# A minibinder against a DUF721 domain-containing protein

A tyrosine stands out on the helical face of this target, a DUF721 domain-containing protein from Candidatus Cloacimonadota. Its ring lies beside a strip of hydrophobic side chains, with arginines around the edges. The binder is a helical miniprotein of 81 residues. Every structure and every effect on binding described here is predicted by computation, not measured.

Target: MSLKPIDNNLKELISRIGGERYHRFINVFMAWKSVVGELMAERSYPIRLDKNTLFVGVQNSAWMQELMLLKPDIIQKYKEKHNEELSDIVFLITSTRKRR

Starting binder: SLAEELKELKDLLEEVKSLPGAEELLKEAEEFADYVIKKVKKTLKKSSSPEAIEKAIQEVKGAKYWIEGRIDEYKAVHLNQ

The tyrosine is the target's Tyr22, and the strip consists of Phe25, Ile26, Phe29 and Met30. The binder meets them with its helices 2 and 3. Each trial mutates the reference, which is the best design up to that point and initially the starting binder. Mutations always refer to binder residues.

## The target's helical face, from Arg21 to Met30

Q: What does F32M/Y35F do in helix 2?

A: The modelled interface improves, and this design becomes the reference. Met32 keeps the old phenylalanine's contacts with the target's Tyr22 and Ile26 but leaves Phe25. Phe35 stays against Tyr22 and His23 while trading Gly19 for Ile26, and the binder's Trp66 now reaches Tyr22. A flexible methionine and a less polar ring may settle better on this hydrophobic surface, though neither mutation is tested alone.

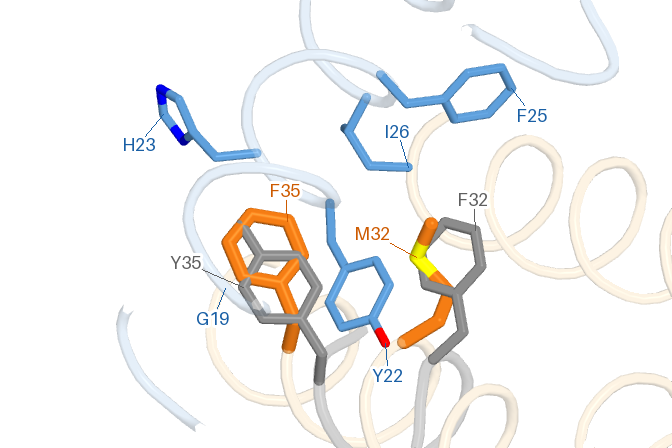
F32M/Y35F beside the target's Tyr22, His23, Phe25 and Ile26, with old side chains in gray, new ones in orange and target residues in blue. These views use one predicted model apiece and draw its polar contacts as dashes; some don't hold up in repeat predictions, and the text doesn't count them.

Q: How does Q58A in helix 3 fare?

A: It is a far poorer predicted binder. Gln58 rests against the target's Met30, whereas alanine makes no lasting contact. Elsewhere the binder's Glu68 and Asp72 pick up the target's Arg97, the latter through a salt bridge, without making up the loss. The glutamine's length probably helps secure this end of the interface.

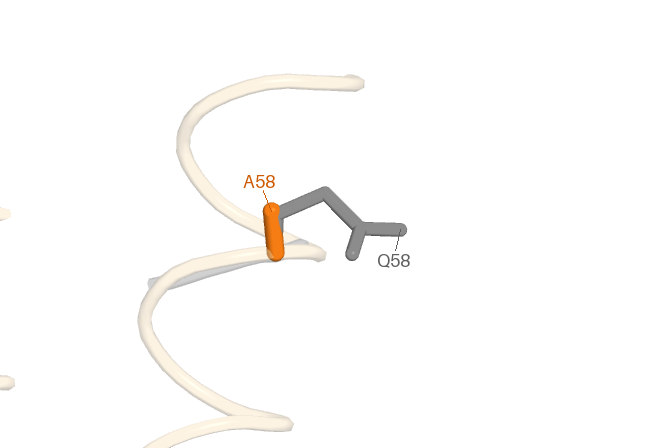
Q58A, with the old binder laid onto the new pose and no target residue near enough to draw.

Q: What follows from E28D in helix 2?

A: Computed binding stays about level, so the reference keeps Glu28. The glutamate only grazes the target's Arg21 and Tyr22. The shorter aspartate forms a salt bridge with Arg21, as does the binder's Glu31. Such exposed charge pairs may gain little over interacting with water.

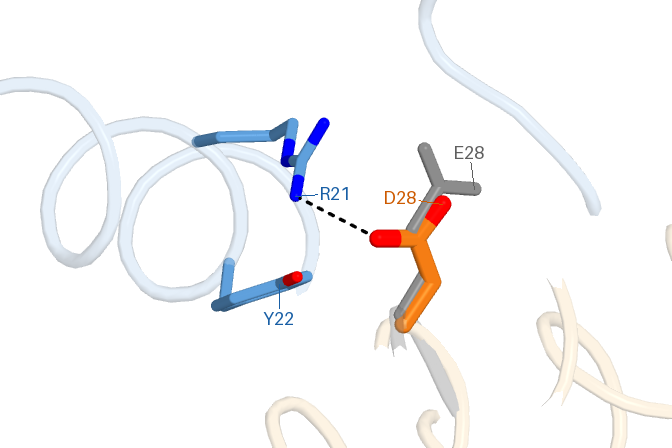
E28D next to the target's Arg21 and Tyr22.

Q: What about K55E in helix 3?

A: The modelled interface deteriorates sharply, and the variant cannot be placed reliably on the target. Lys55 merely brushes the target's Met30, too faint a contact to explain the result. Reversing the charge might disturb the binder's own electrostatics.

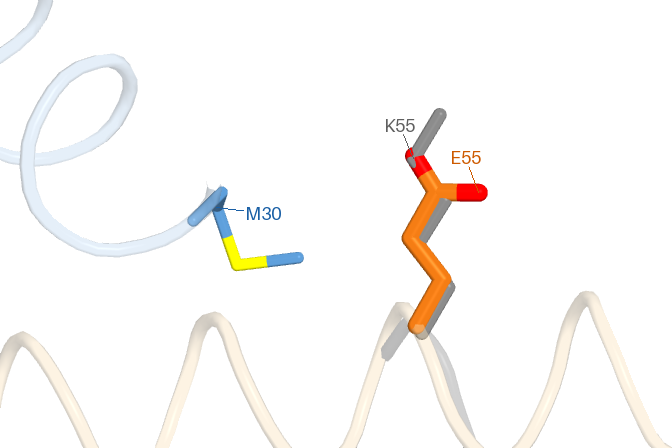
K55E near the target's Met30, with the variant laid onto the earlier design's pose.

## Helix 3 and the basic rim

Q: What does E68D change?

A: Predicted binding hardly moves. The binder's Glu68 skims the target's Lys98 and Arg100, while aspartate lies against Lys98 and forms a salt bridge with it. This basic tail is probably mobile and well solvated, which would make the pairing worth little. Glu68 stays.

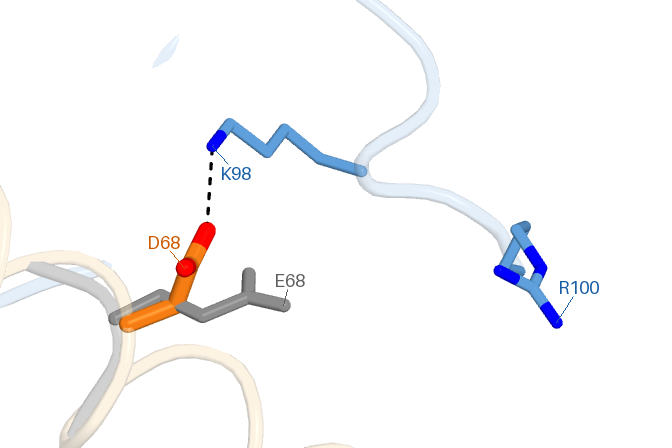
E68D beside the target's Lys98 and Arg100.

Q: How does the design respond to E73Q?

A: It is about as good a predicted binder as the reference, which is retained. The binder's Glu73 has a salt bridge with Arg48 on a target strand, and neutral glutamine leaves only a glancing contact. The bridge therefore seems dispensable.

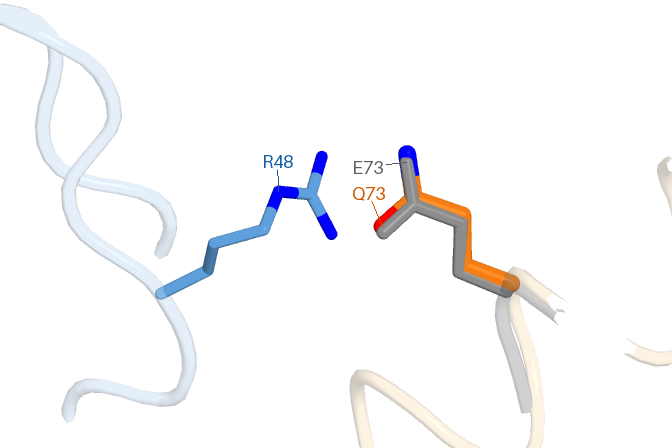
E73Q facing the target's Arg48.

Q: What comes of E59L/R70Q?

A: The pair is computed to be roughly neutral and is not adopted. The binder's Leu59 leans on the target's Met30, just as Glu59 does. Gln70 removes a positive charge from near the target's Arg21 and lightly touches Arg48. A more hydrophobic partner for methionine and less repulsion both sound helpful, yet together they bring no clear gain.

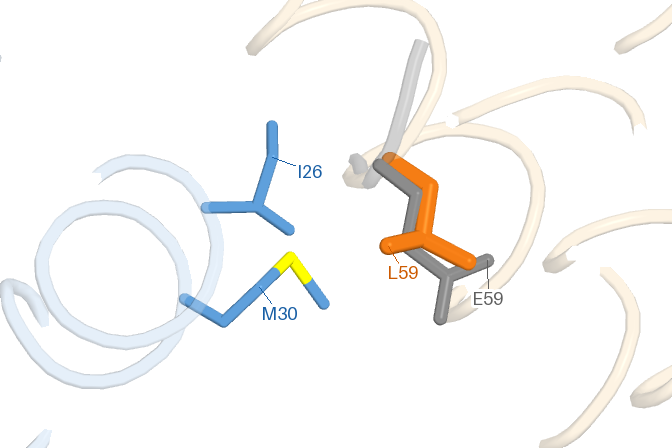
E59L beside the target's Ile26 and Met30.

## Around Tyr22 and Phe29

Q: What is the effect of E31I/W66L?

A: Computed binding goes down steeply, with no dependable pose. In the reference, Glu31 of helix 2 lies against the target's Tyr22 and hydrogen-bonds to it, while Trp66 of helix 3 covers Tyr22 and Phe25. Isoleucine cannot form that bond, and leucine offers less surface than tryptophan. Either mutation could be responsible.

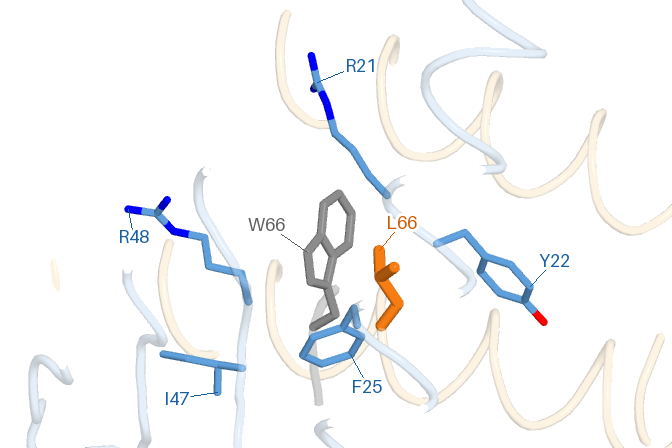
W66L among the target's Arg21, Tyr22, Phe25, Ile47 and Arg48.

Q: And E31V by itself?

A: It is computed to be strongly unfavorable, and again the binder finds no convincing placement. A mutation at position 31 is thus enough to upset the model. Valine removes the hydrogen bond to the target's Tyr22, but it also puts a branch right beside the binder's backbone, and this trial cannot separate the two effects.

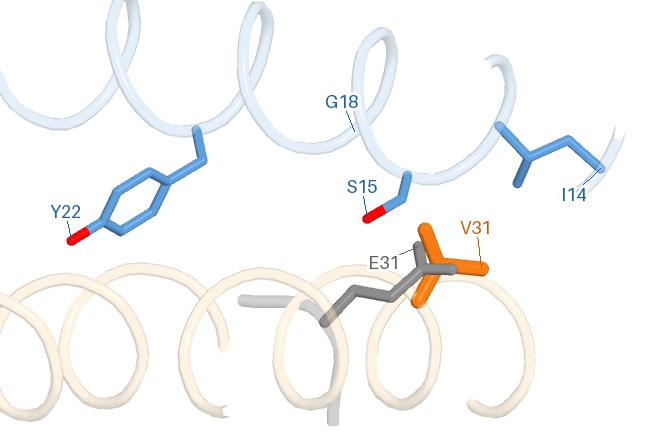
E31V near the target's Ile14, Ser15, Gly18 and Tyr22.

Q: Where does E31D leave the design?

A: It is predicted to bind more weakly. Aspartate keeps the negative charge and still touches the target's Tyr22, but the hydrogen bond is gone. One carbon shorter, it holds its carboxylate close to the helix, perhaps with less freedom to find a comfortable position.

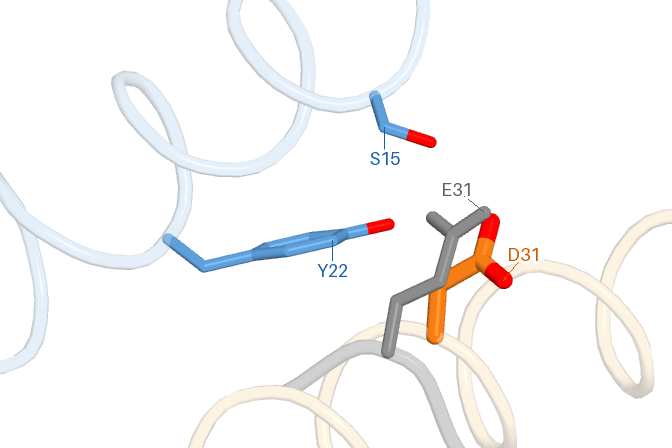
E31D beside the target's Ser15 and Tyr22.

Q: What happens with E68P in helix 3?

A: The modelled interface deteriorates badly, leaving no trustworthy pose. The binder's Glu68 has only fleeting contact with the target's Lys98 and Arg100, and aspartate is tolerated here. The likelier cause is the backbone: proline lacks the amide hydrogen a helix needs and may distort helix 3.

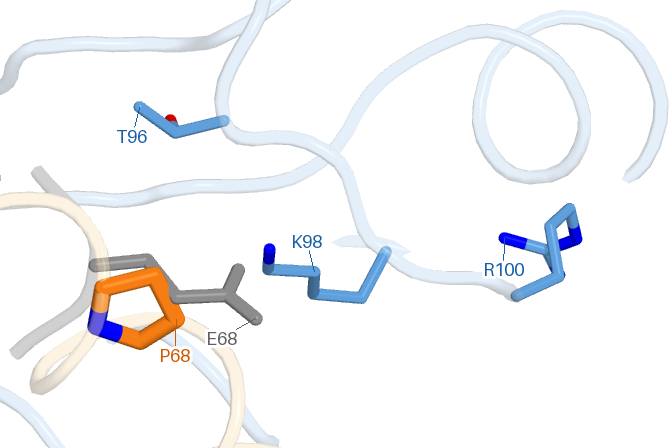
E68P near the target's Thr96, Lys98 and Arg100.

Q: How does E31F/G62W turn out?

A: This is a much poorer predicted binder, and its position on the target is uncertain. Phe31 replaces the glutamate bonded to the target's Tyr22. In helix 3, tryptophan replaces a glycine lying just within reach of the target's Phe25, Ile26 and Phe29. Crowding is plausible at either position, but the blame cannot be assigned.

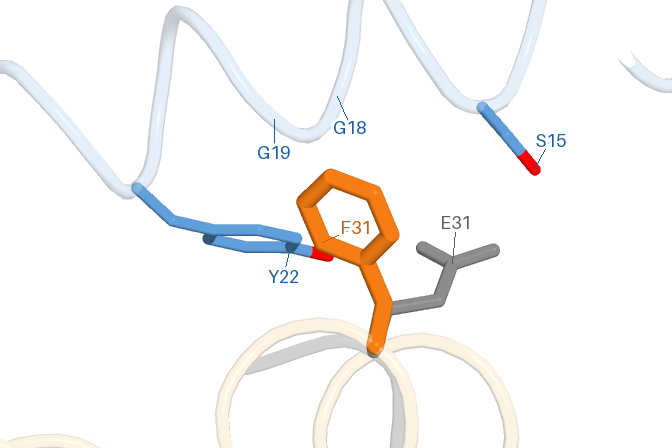
E31F near the target's Ser15, Gly18, Gly19 and Tyr22, with the variant laid onto the earlier design's pose.

Q: What does F35Y/Y65H do?

A: Computed binding is essentially unchanged, and the reference stands. The binder's restored Tyr35 keeps the contacts with the target's Tyr22, His23 and Ile26 and adds a hydrogen bond to His23. His65, like Tyr65, sits against the target's Phe29 and Tyr45. Both positions appear to accept another flat ring, although opposing effects could cancel.

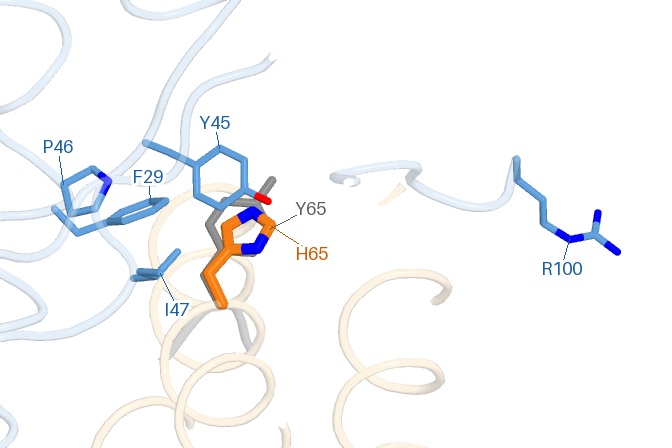
Y65H beside the target's Phe29, Tyr45, Pro46 and Ile47.

Q: What is the result of E31G?

A: The design is predicted to bind more tightly and becomes the reference. Glycine gives up the hydrogen bond to the target's Tyr22 and only grazes the ring, so that bond is not essential. Limited space could account for the whole series: long, flexible glutamate can bend away, valine and aspartate keep their bulk near the backbone, and glycine leaves room.

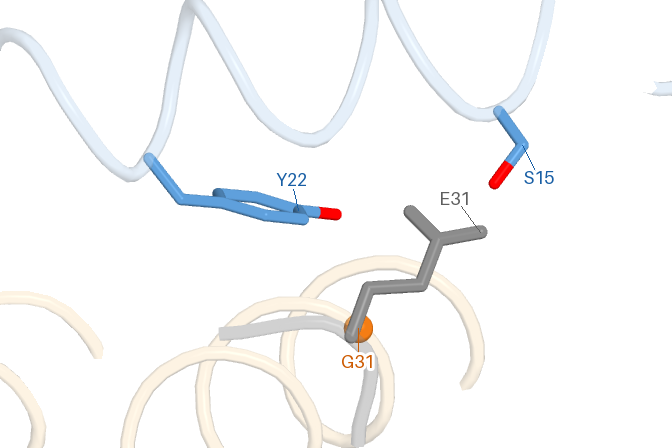
E31G beside the target's Ser15 and Tyr22.

## The periphery and the Arg21–Tyr22 patch

Q: What does H78Y do near the end of helix 3?

A: The modelled interface is much the same, and His78 stays. Neither histidine nor tyrosine holds a contact with the target, so the exchange has little to act on.

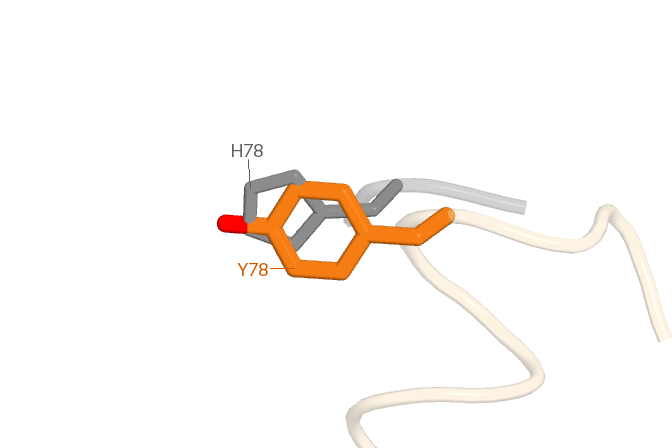
H78Y, with no target residue close enough to be shown.

Q: How does E8W/E28W fare?

A: It is computed to be highly unfavorable, and no reliable complex emerges. In the reference, Glu8 of helix 1 forms a salt bridge with the target's Arg100, and Glu28 has a backbone hydrogen bond with Tyr22. The mutations put large rings in place of both negative charges. Bulk or lost charge may be at fault, at either position.

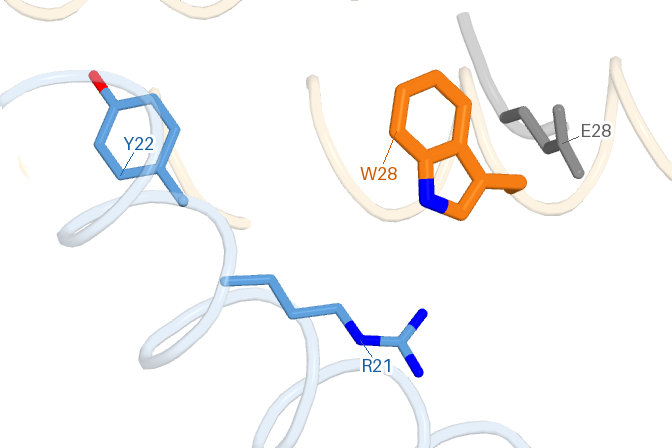
E28W next to the target's Arg21 and Tyr22.

Q: What does E28D do now that position 31 is glycine?

A: Computed binding goes up, and the variant takes over as the reference. Asp28 keeps the backbone hydrogen bond with the target's Tyr22, adds another hydrogen bond to it, nestles against it and forms a salt bridge with Arg21. The same mutation is neutral alongside Glu31, so its value depends on that neighbor. Glycine may let Tyr22 approach more closely, and it also removes a rival for Arg21.

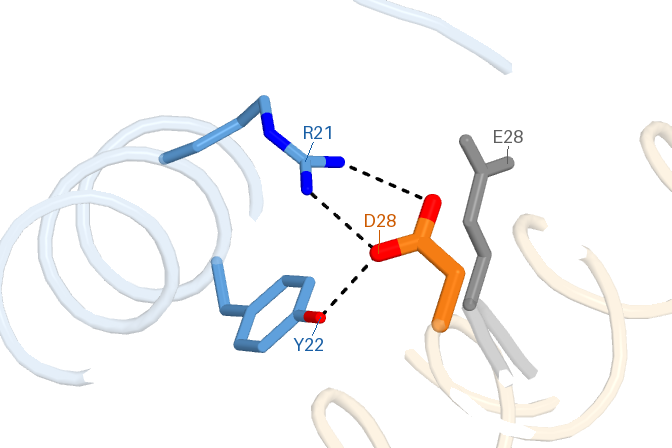
E28D with the target's Arg21 and Tyr22.

Q: What follows from W66R in helix 3?

A: The variant is predicted to bind far more weakly, and it adopts a different pose. The binder's Trp66 spans the target's Tyr22 and Phe25, whereas arginine makes no stable contact. Losing the broad ring probably removes an anchor, and a positive charge is likely a poor match for a hydrophobic patch bordered by arginines.

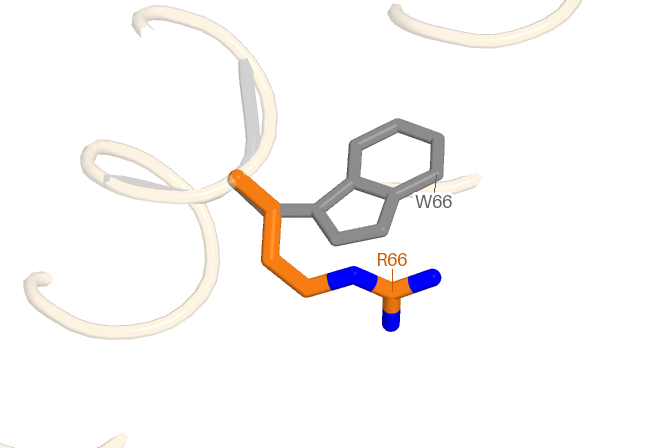
W66R, with the old binder laid onto the new pose and no target residue within drawing range.

Q: What about E8L in helix 1?

A: It makes no appreciable difference to computed binding, so Glu8 remains. In this reference the glutamate only skims the target's Arg99 and Arg100, and leucine skims Arg100. The charge seems unnecessary here, which hints, without proving it, that the trouble with E8W/E28W lies in added bulk or at position 28.

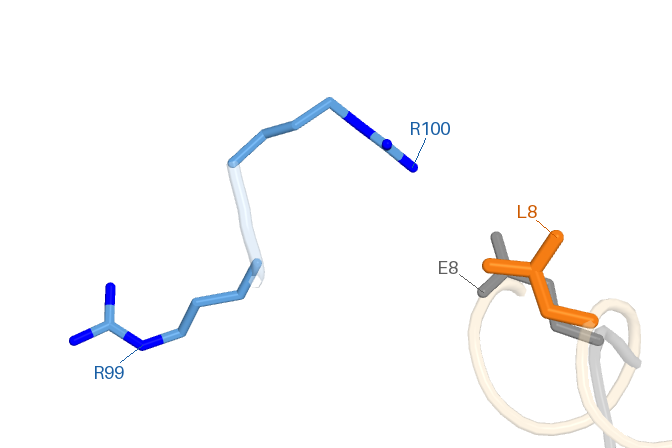
E8L near the target's Arg99 and Arg100.

## The whole interface

The best design carries E28D/E31G/F32M/Y35F. It is a far better predicted binder than the starting design, and its interface is modelled with confidence.

Final binder: SLAEELKELKDLLEEVKSLPGAEELLKDAEGMADFVIKKVKKTLKKSSSPEAIEKAIQEVKGAKYWIEGRIDEYKAVHLNQ

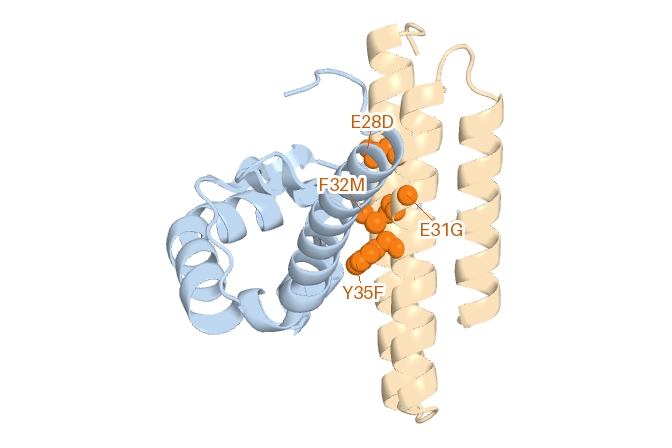
The final complex, with the target in pale blue, the binder in pale orange and the side chains that differ from the start as orange spheres.

The predictions favor close, largely hydrophobic cover of the target's Tyr22, Phe25 and Ile26. The binder supplies it with Met32, an aromatic ring at position 35 and Trp66. Among the residues tried, they prefer glycine at position 31, which lets aspartate at position 28 pay off against the target's Arg21 and Tyr22. Further along, a ring at binder position 65 meets the target's Phe29 and Tyr45, and Gln58 provides the reach to Met30. Lys55 is also worth keeping, for reasons the contacts leave unclear.

Salt bridges to the target's Arg48 and basic tail appear to count for little. The predictions argue against valine or aspartate at binder position 31, alanine at 58, glutamate at 55, arginine at 66 and proline at 68. Large rings at positions 8, 28, 31 and 62 also call for caution, though they are tested only in pairs.